Engineer: What is the target, and where does the binder sit?

Analyst: It is an AraC/XylS-type helix-turn-helix protein from Bacteroidota, possibly just one domain. The site spans helices and loops, with an acidic patch beside a largely hydrophobic one. All structures and outcomes here are computed, and no measurement confirms them.

Engineer: The target sequence is MTNVIEETILPTILVSDIDNAKREGIYRMSDVQLMQKVYDYILDNLDKPLPTLKELSRIFGTNEYKLKYGFKYLFKTSIYQFYNIKRLKKAHLLIQQTTIQLKEIALMFGFTTYPNFSKAFKKLFGYSPNDIKRKL

The starting design, a 70-residue minibinder, is NLTEREVERTYRMLSRWAQAKFEFAMANAGKFSPEEFEREMARLRGFAVDLPRQREILLAEARRAARAAQ

Folding the sequences together gives this model.
Amino acid sequence: MTNVIEETILPTILVSDIDNAKREGIYRMSDVQLMQKVYDYILDNLDKPLPTLKELSRIFGTNEYKLKYGFKYLFKTSIYQFYNIKRLKKAHLLIQQTTIQLKEIALMFGFTTYPNFSKAFKKLFGYSPNDIKRKL
Amino acid sequence: NLTEREVERTYRMLSRWAQAKFEFAMANAGKFSPEEFEREMARLRGFAVDLPRQREILLAEARRAARAAQ
Repeated sequence: MTNVIEETILPTILVSDIDNAKREGIYRMSDVQLMQKVYDYILDNLDKPLPTLKELSRIFGTNEYKLKYGFKYLFKTSIYQFYNIKRLKKAHLLIQQTTIQLKEIALMFGFTTYPNFSKAFKKLFGYSPNDIKRKL
Repeated sequence: NLTEREVERTYRMLSRWAQAKFEFAMANAGKFSPEEFEREMARLRGFAVDLPRQREILLAEARRAARAAQ
């Protein structure tokens, strides 16, 4: 009896508590400004490995829970997914706008092999890096 | 369309990349043939010379796009 009630109540309470914490954690202006700073930090450092949630929380003076759920609430994507999409979009721009070799662009964004870069790129854009017409 | 902010981010990143490539080549000069080393240095020099011009072109395009959106 008691165990069944606790199991039923516990999942419901946890889901409700998570939803409430997300809303309360992001509605303060200081939390919005914090998540915007994280957003800008990621965009400024696409050519570097993404720090872990623990490292990011230390850098920005917050906890991992607020960082994870606050960022996803505001920007509608996870921090890692945002980083991965944005570094591939930046790679696309560099292929169009520069004469840097494709394998060097892959290395710039942390792809240790060209096939892995090409695969991730094609998954996002629907065509390979070689298909881009370079302006120069 | 690129924003001015996005152009500035891109060219800061390209500057970091070029600097890191230069530092790598200098630290590892003995591992390259003289021809490979000169080729790399000439490439990086050419990139560094062209970088400010490309930045100004993209900034002008970003400013034009921002005015058209007003």

The first candidate changes the binder by R5K, R16A and F47E. What do the old residues touch?

Analyst: In helix 1, R5 forms a salt bridge with target D40, while R16 pairs with target D47 and hydrogen-bonds to the D44 backbone. In helix 2, F47 rests against target I100. The candidate ranks far worse than the start, with no reliable pose. Losing R16's bonds or putting a charge against isoleucine could be responsible.

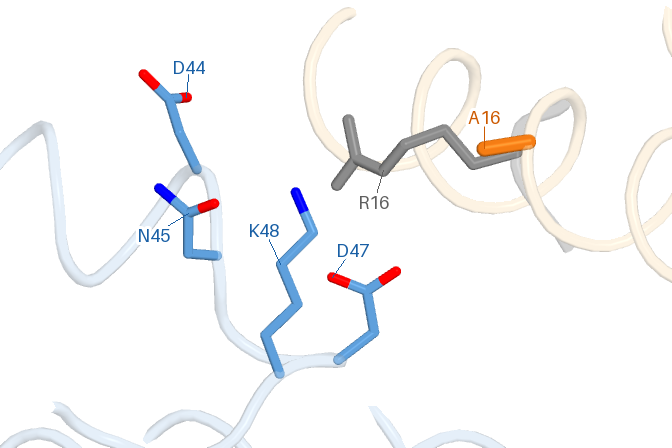
R16A beside target D44, D47 and K48, with the old side chain gray, the new one orange and target residues blue. These views use one predicted model apiece and draw its polar contacts as dashes; the text counts only contacts that most of the models share.

Engineer: What about R9K alone?

Analyst: R9 bridges target D40 and D44 and lies against L43. This ranks far worse. Lysine keeps only D44, and binder R5 and R12 lose their salt bridges too. Arginine's broad guanidinium group probably spans the aspartates in a way lysine cannot.

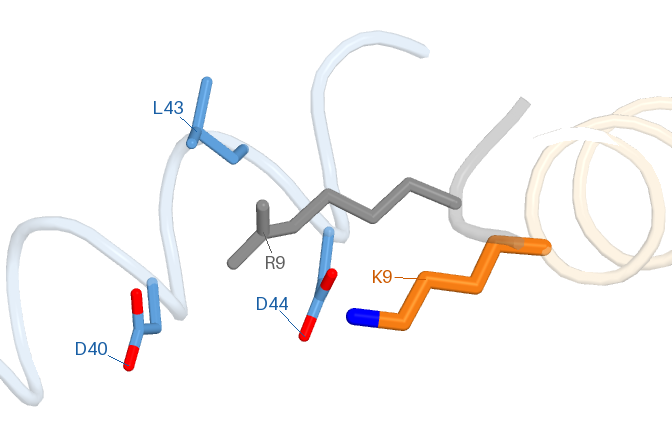
R9K with target D40, L43 and D44.

Engineer: And F22Y?

Analyst: F22, in helix 1, has no lasting target contact. The ranking is about the same. Tyrosine also stays clear, so its hydroxyl seems to matter little.

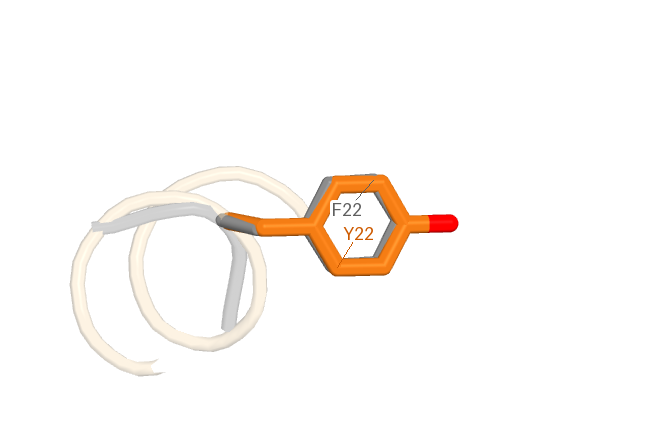
F22Y, with no target residue near enough to draw.

Engineer: How do E6W, R12E and Q54A fare together?

Analyst: In helix 1, E6 grazes target K90 and R12 pairs with target D44. In helix 2, Q54 hydrogen-bonds to the backbone of target Q97. The combination ranks far worse and yields no dependable pose. Glutamate facing D44 may be repelled, but no change is isolated.

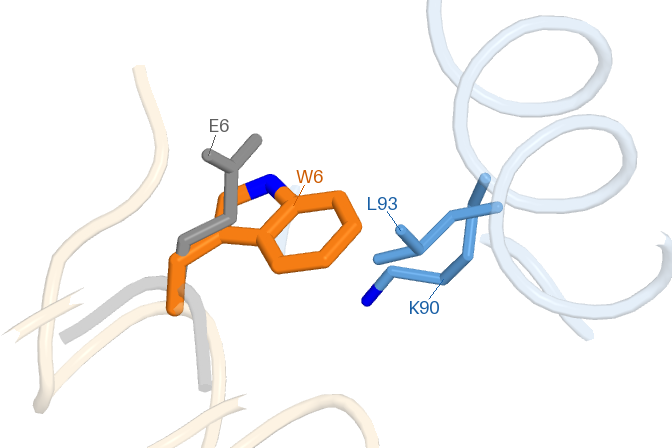
E6W with target K90 and L93.

Engineer: Suppose the only change is E6F.

Analyst: That replaces the glutamate at the edge of target K90, and it ranks far worse. Phenylalanine meets target L93, while binder L2 loses that contact. The swap hardly explains so large a drop.

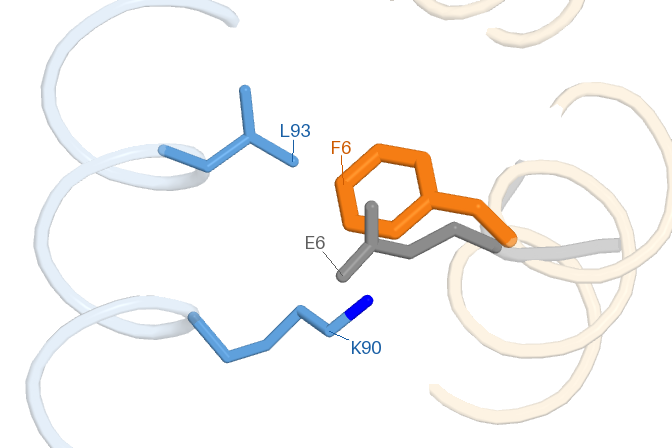
E6F with target K90 and L93.

Engineer: What happens with R12H, R43H and Q54N?

Analyst: R12 pairs with target D44, R43 in helix 2 pairs with target E104, and Q54 bonds to target Q97. The result ranks far worse. None of the replacements holds a contact, probably because all are shorter and histidine is mostly uncharged.

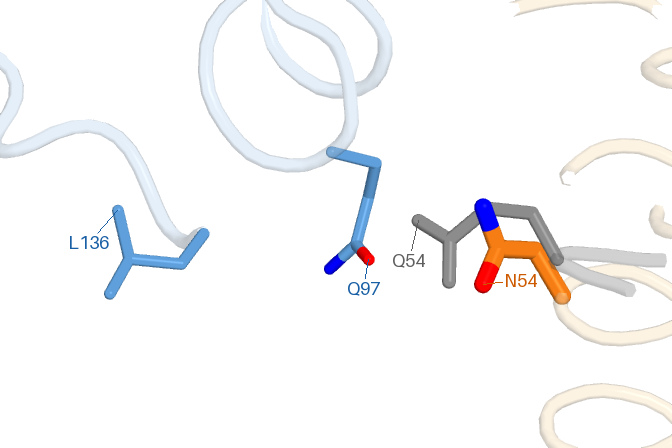
Q54N with target Q97 and L136.

Engineer: And R5K by itself?

Analyst: R5 pairs with target D40. The candidate ranks about level with the start. Lysine keeps the bridge, so the first candidate's drop likely involves its other changes.

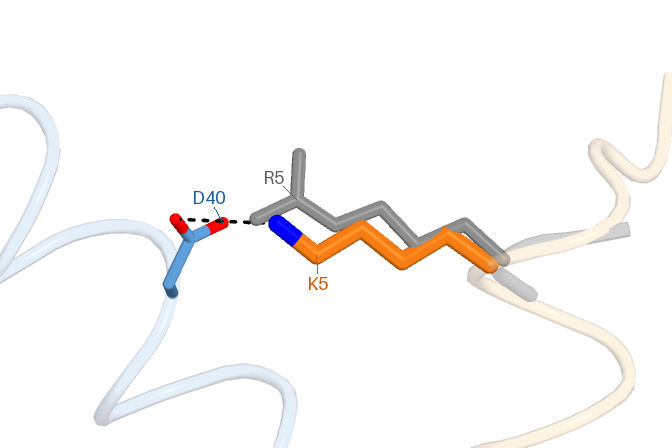
R5K with target D40.

Engineer: What does L14I do?

Analyst: L14, in helix 1, leans on target L94. The ranking hardly moves. Isoleucine keeps that contact, suggesting either hydrophobic shape fits.

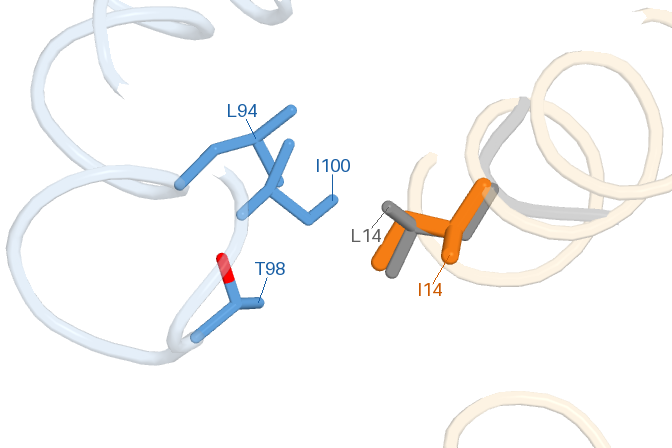
L14I with target L94, T98 and I100, the old binder laid onto the new pose.

Engineer: Take R9V, R16Y and L58V.

Analyst: R9 and R16 engage the target's aspartates, and L58 in helix 2 touches target Q97. This set ranks far worse, without a trustworthy pose. Removing positive charge from the acidic patch is a plausible cause.

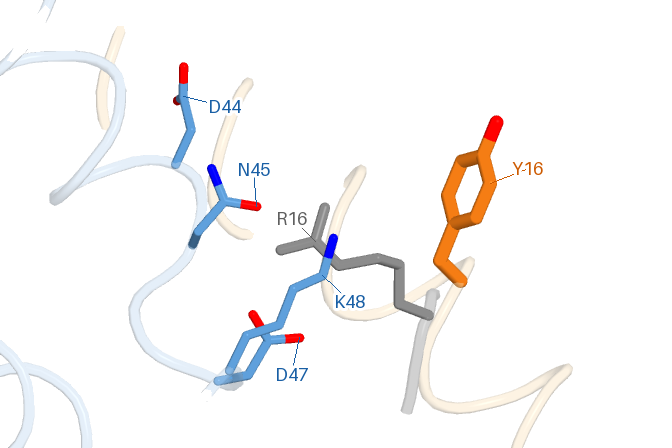
R16Y laid onto the earlier design's pose, with target D44, D47 and K48.

Engineer: How about R5K, E8R and L58P?

Analyst: R5 pairs with target D40, E8 in helix 1 has no persistent contact, and L58 meets target Q97. Together they rank far worse, leaving the pose uncertain. Proline may disrupt helix 2, though E8R could contribute.

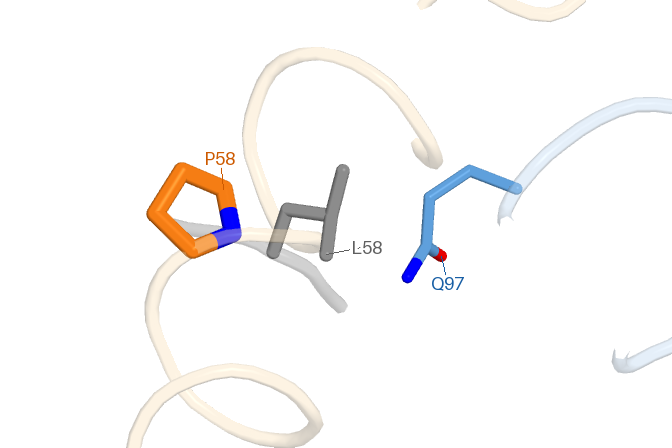
L58P laid onto the earlier design's pose, with target Q97.

Engineer: And T10Y?

Analyst: T10, in helix 1, sits against target K90 and hydrogen-bonds to it. Tyrosine ranks far worse, and no convincing pose emerges. The ring is probably too bulky for this spot.

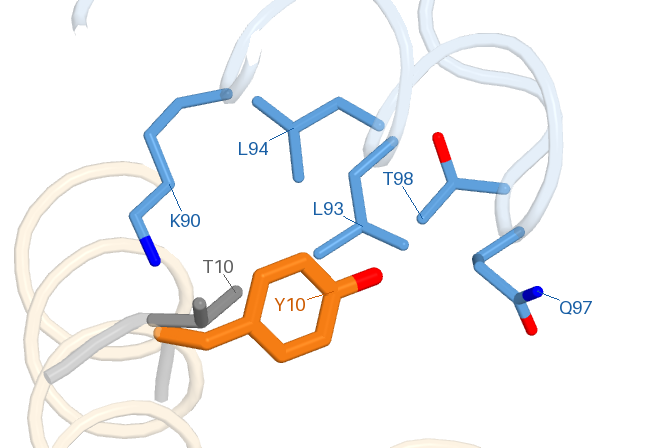
T10Y with target K90, L93 and L94.

Engineer: What comes of R5Q?

Analyst: It removes the charge that pairs with target D40, and ranks about the same. Glutamine makes no stable contact, so this bridge appears dispensable.

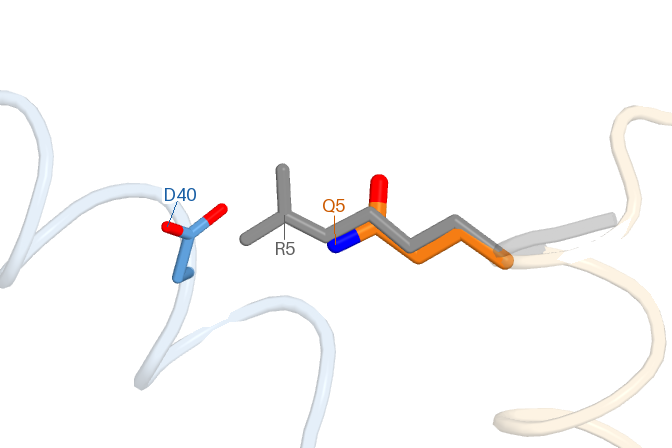
R5Q with target D40.

Engineer: And R16F?

Analyst: R16 bonds to target D47 and the D44 backbone, close to the like-charged K48. The candidate ranks far worse, with no settled pose. Phenylalanine can form neither bond, which apparently outweighs any relief from repulsion.

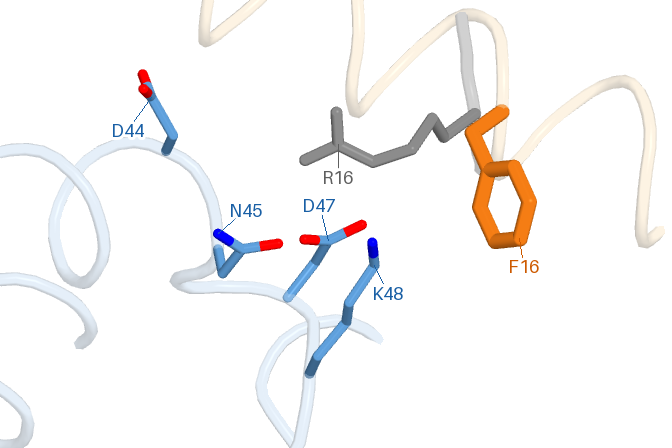
R16F with target D44, D47 and K48.

Engineer: Consider R9K, R16L and L58R.

Analyst: The old arginines hold target D40, D44 and D47, and L58 touches target Q97. This ranks far worse and cannot be placed reliably. R9K alone already causes a large drop, so little can be inferred about L58R. The start remains the best design so far.

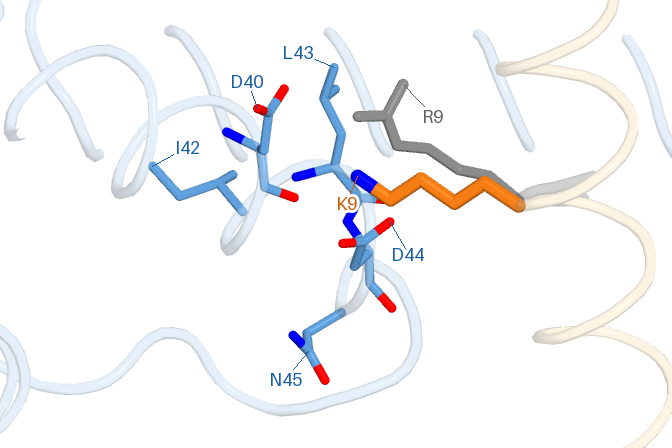
R9K laid onto the earlier design's pose, with target D40, L43 and D44.

Engineer: What about M13I, D50E and Q54W?

Analyst: M13, in helix 1, touches target D47, K90, L94, M108 and F109. D50, in helix 2, has no regular partner, and Q54 bonds to the backbone of target Q97. The candidate ranks better and becomes the best design so far. I13 keeps target D47, M108 and F109, E50 stays free, and W54 lies against target T98. Tryptophan's broad surface may help, but the credit cannot be divided.

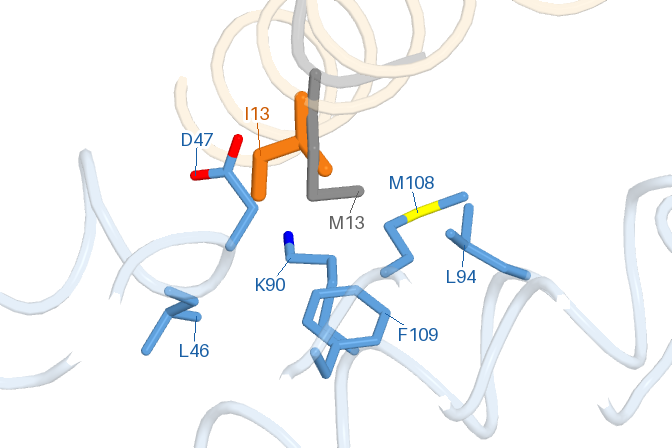
M13I with target D47, K90, L94, M108 and F109.

Engineer: On that design, what does L58R do?

Analyst: L58 rests against target Q97. Arginine ranks better and is carried forward. It hydrogen-bonds to Q97, as binder W54 now does, and binder L2 regains a contact with target L93 that the previous candidate lacks. A long hydrogen-bond donor plausibly suits glutamine's amide better than leucine does.

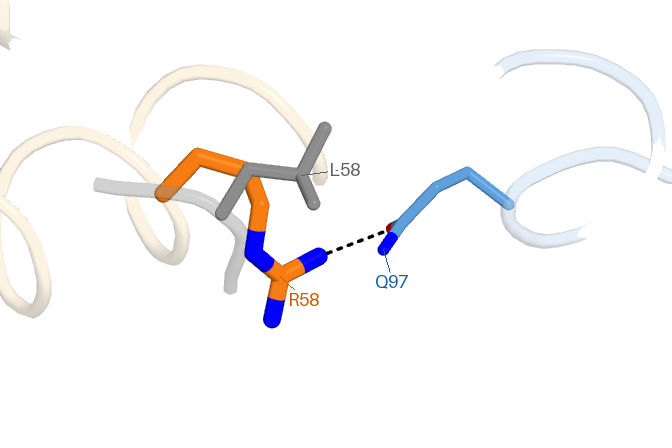
L58R with target Q97.

Engineer: And adding L51F?

Analyst: L51, in helix 2, makes no sustained target contact. The change ranks better and joins the best design so far. Phenylalanine reaches target T98 and I100, and binder E50 now hydrogen-bonds to target T99, although R58's bond disappears. The larger ring probably fills space against this loop.

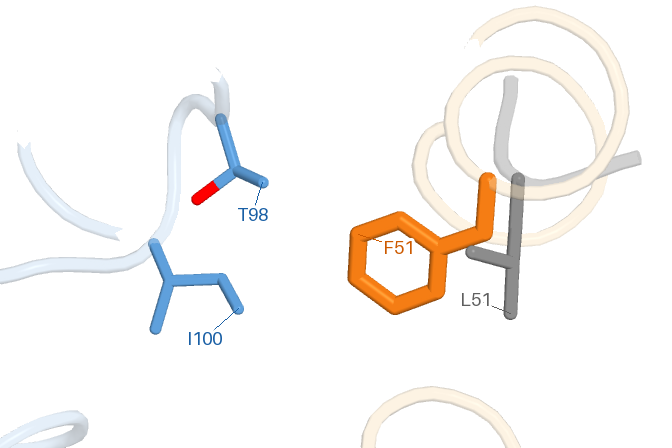
L51F with target T98 and I100.

Engineer: What follows from R9Y, R16Y and F51M?

Analyst: R9 and R16 pair with the target's aspartates, and F51 covers target T98 and I100. Against the best design so far, this ranks far worse, with no credible pose. The lost salt bridges are the likeliest cause, though losing the ring may add to it.

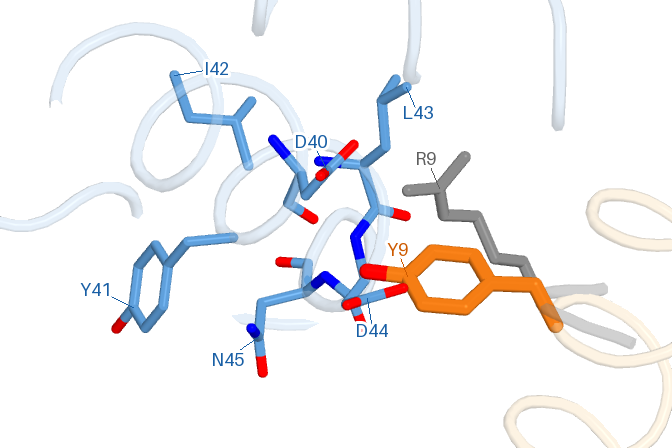
R9Y laid onto the earlier design's pose, with target D40, L43 and D44.

Engineer: Which design comes out best overall?

Analyst: The one carrying M13I, D50E, L51F, Q54W and L58R. It ranks far better than the start, and its interface is predicted with confidence. Its sequence is NLTEREVERTYRILSRWAQAKFEFAMANAGKFSPEEFEREMARLRGFAVEFPRWREIRLAEARRAARAAQ

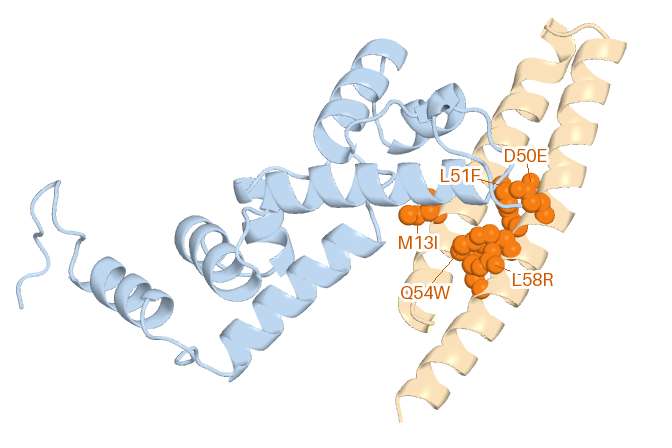
The final complex, with the target pale blue, the binder pale orange and the side chains that differ from the start as orange spheres.

Engineer: So what does this target want from a binder?

Analyst: The predictions favor arginines at binder positions 9 and 16, facing target D40, D44 and D47, and a small hydrogen-bonding residue at 10 against target K90. Binder R12 and R43 also form salt bridges, but neither is changed alone. Position 5 is more forgiving.

They also favor hydrophobic side chains at binder 13, 14, 17 and 47 over target L94, I100 and M108. The gains cluster around target Q97 to I100, with phenylalanine at binder 51, arginine at 58 and, less certainly, glutamate at 50 and tryptophan at 54. They disfavor aromatic rings at 6, 10 and 16, and even lysine in place of R9.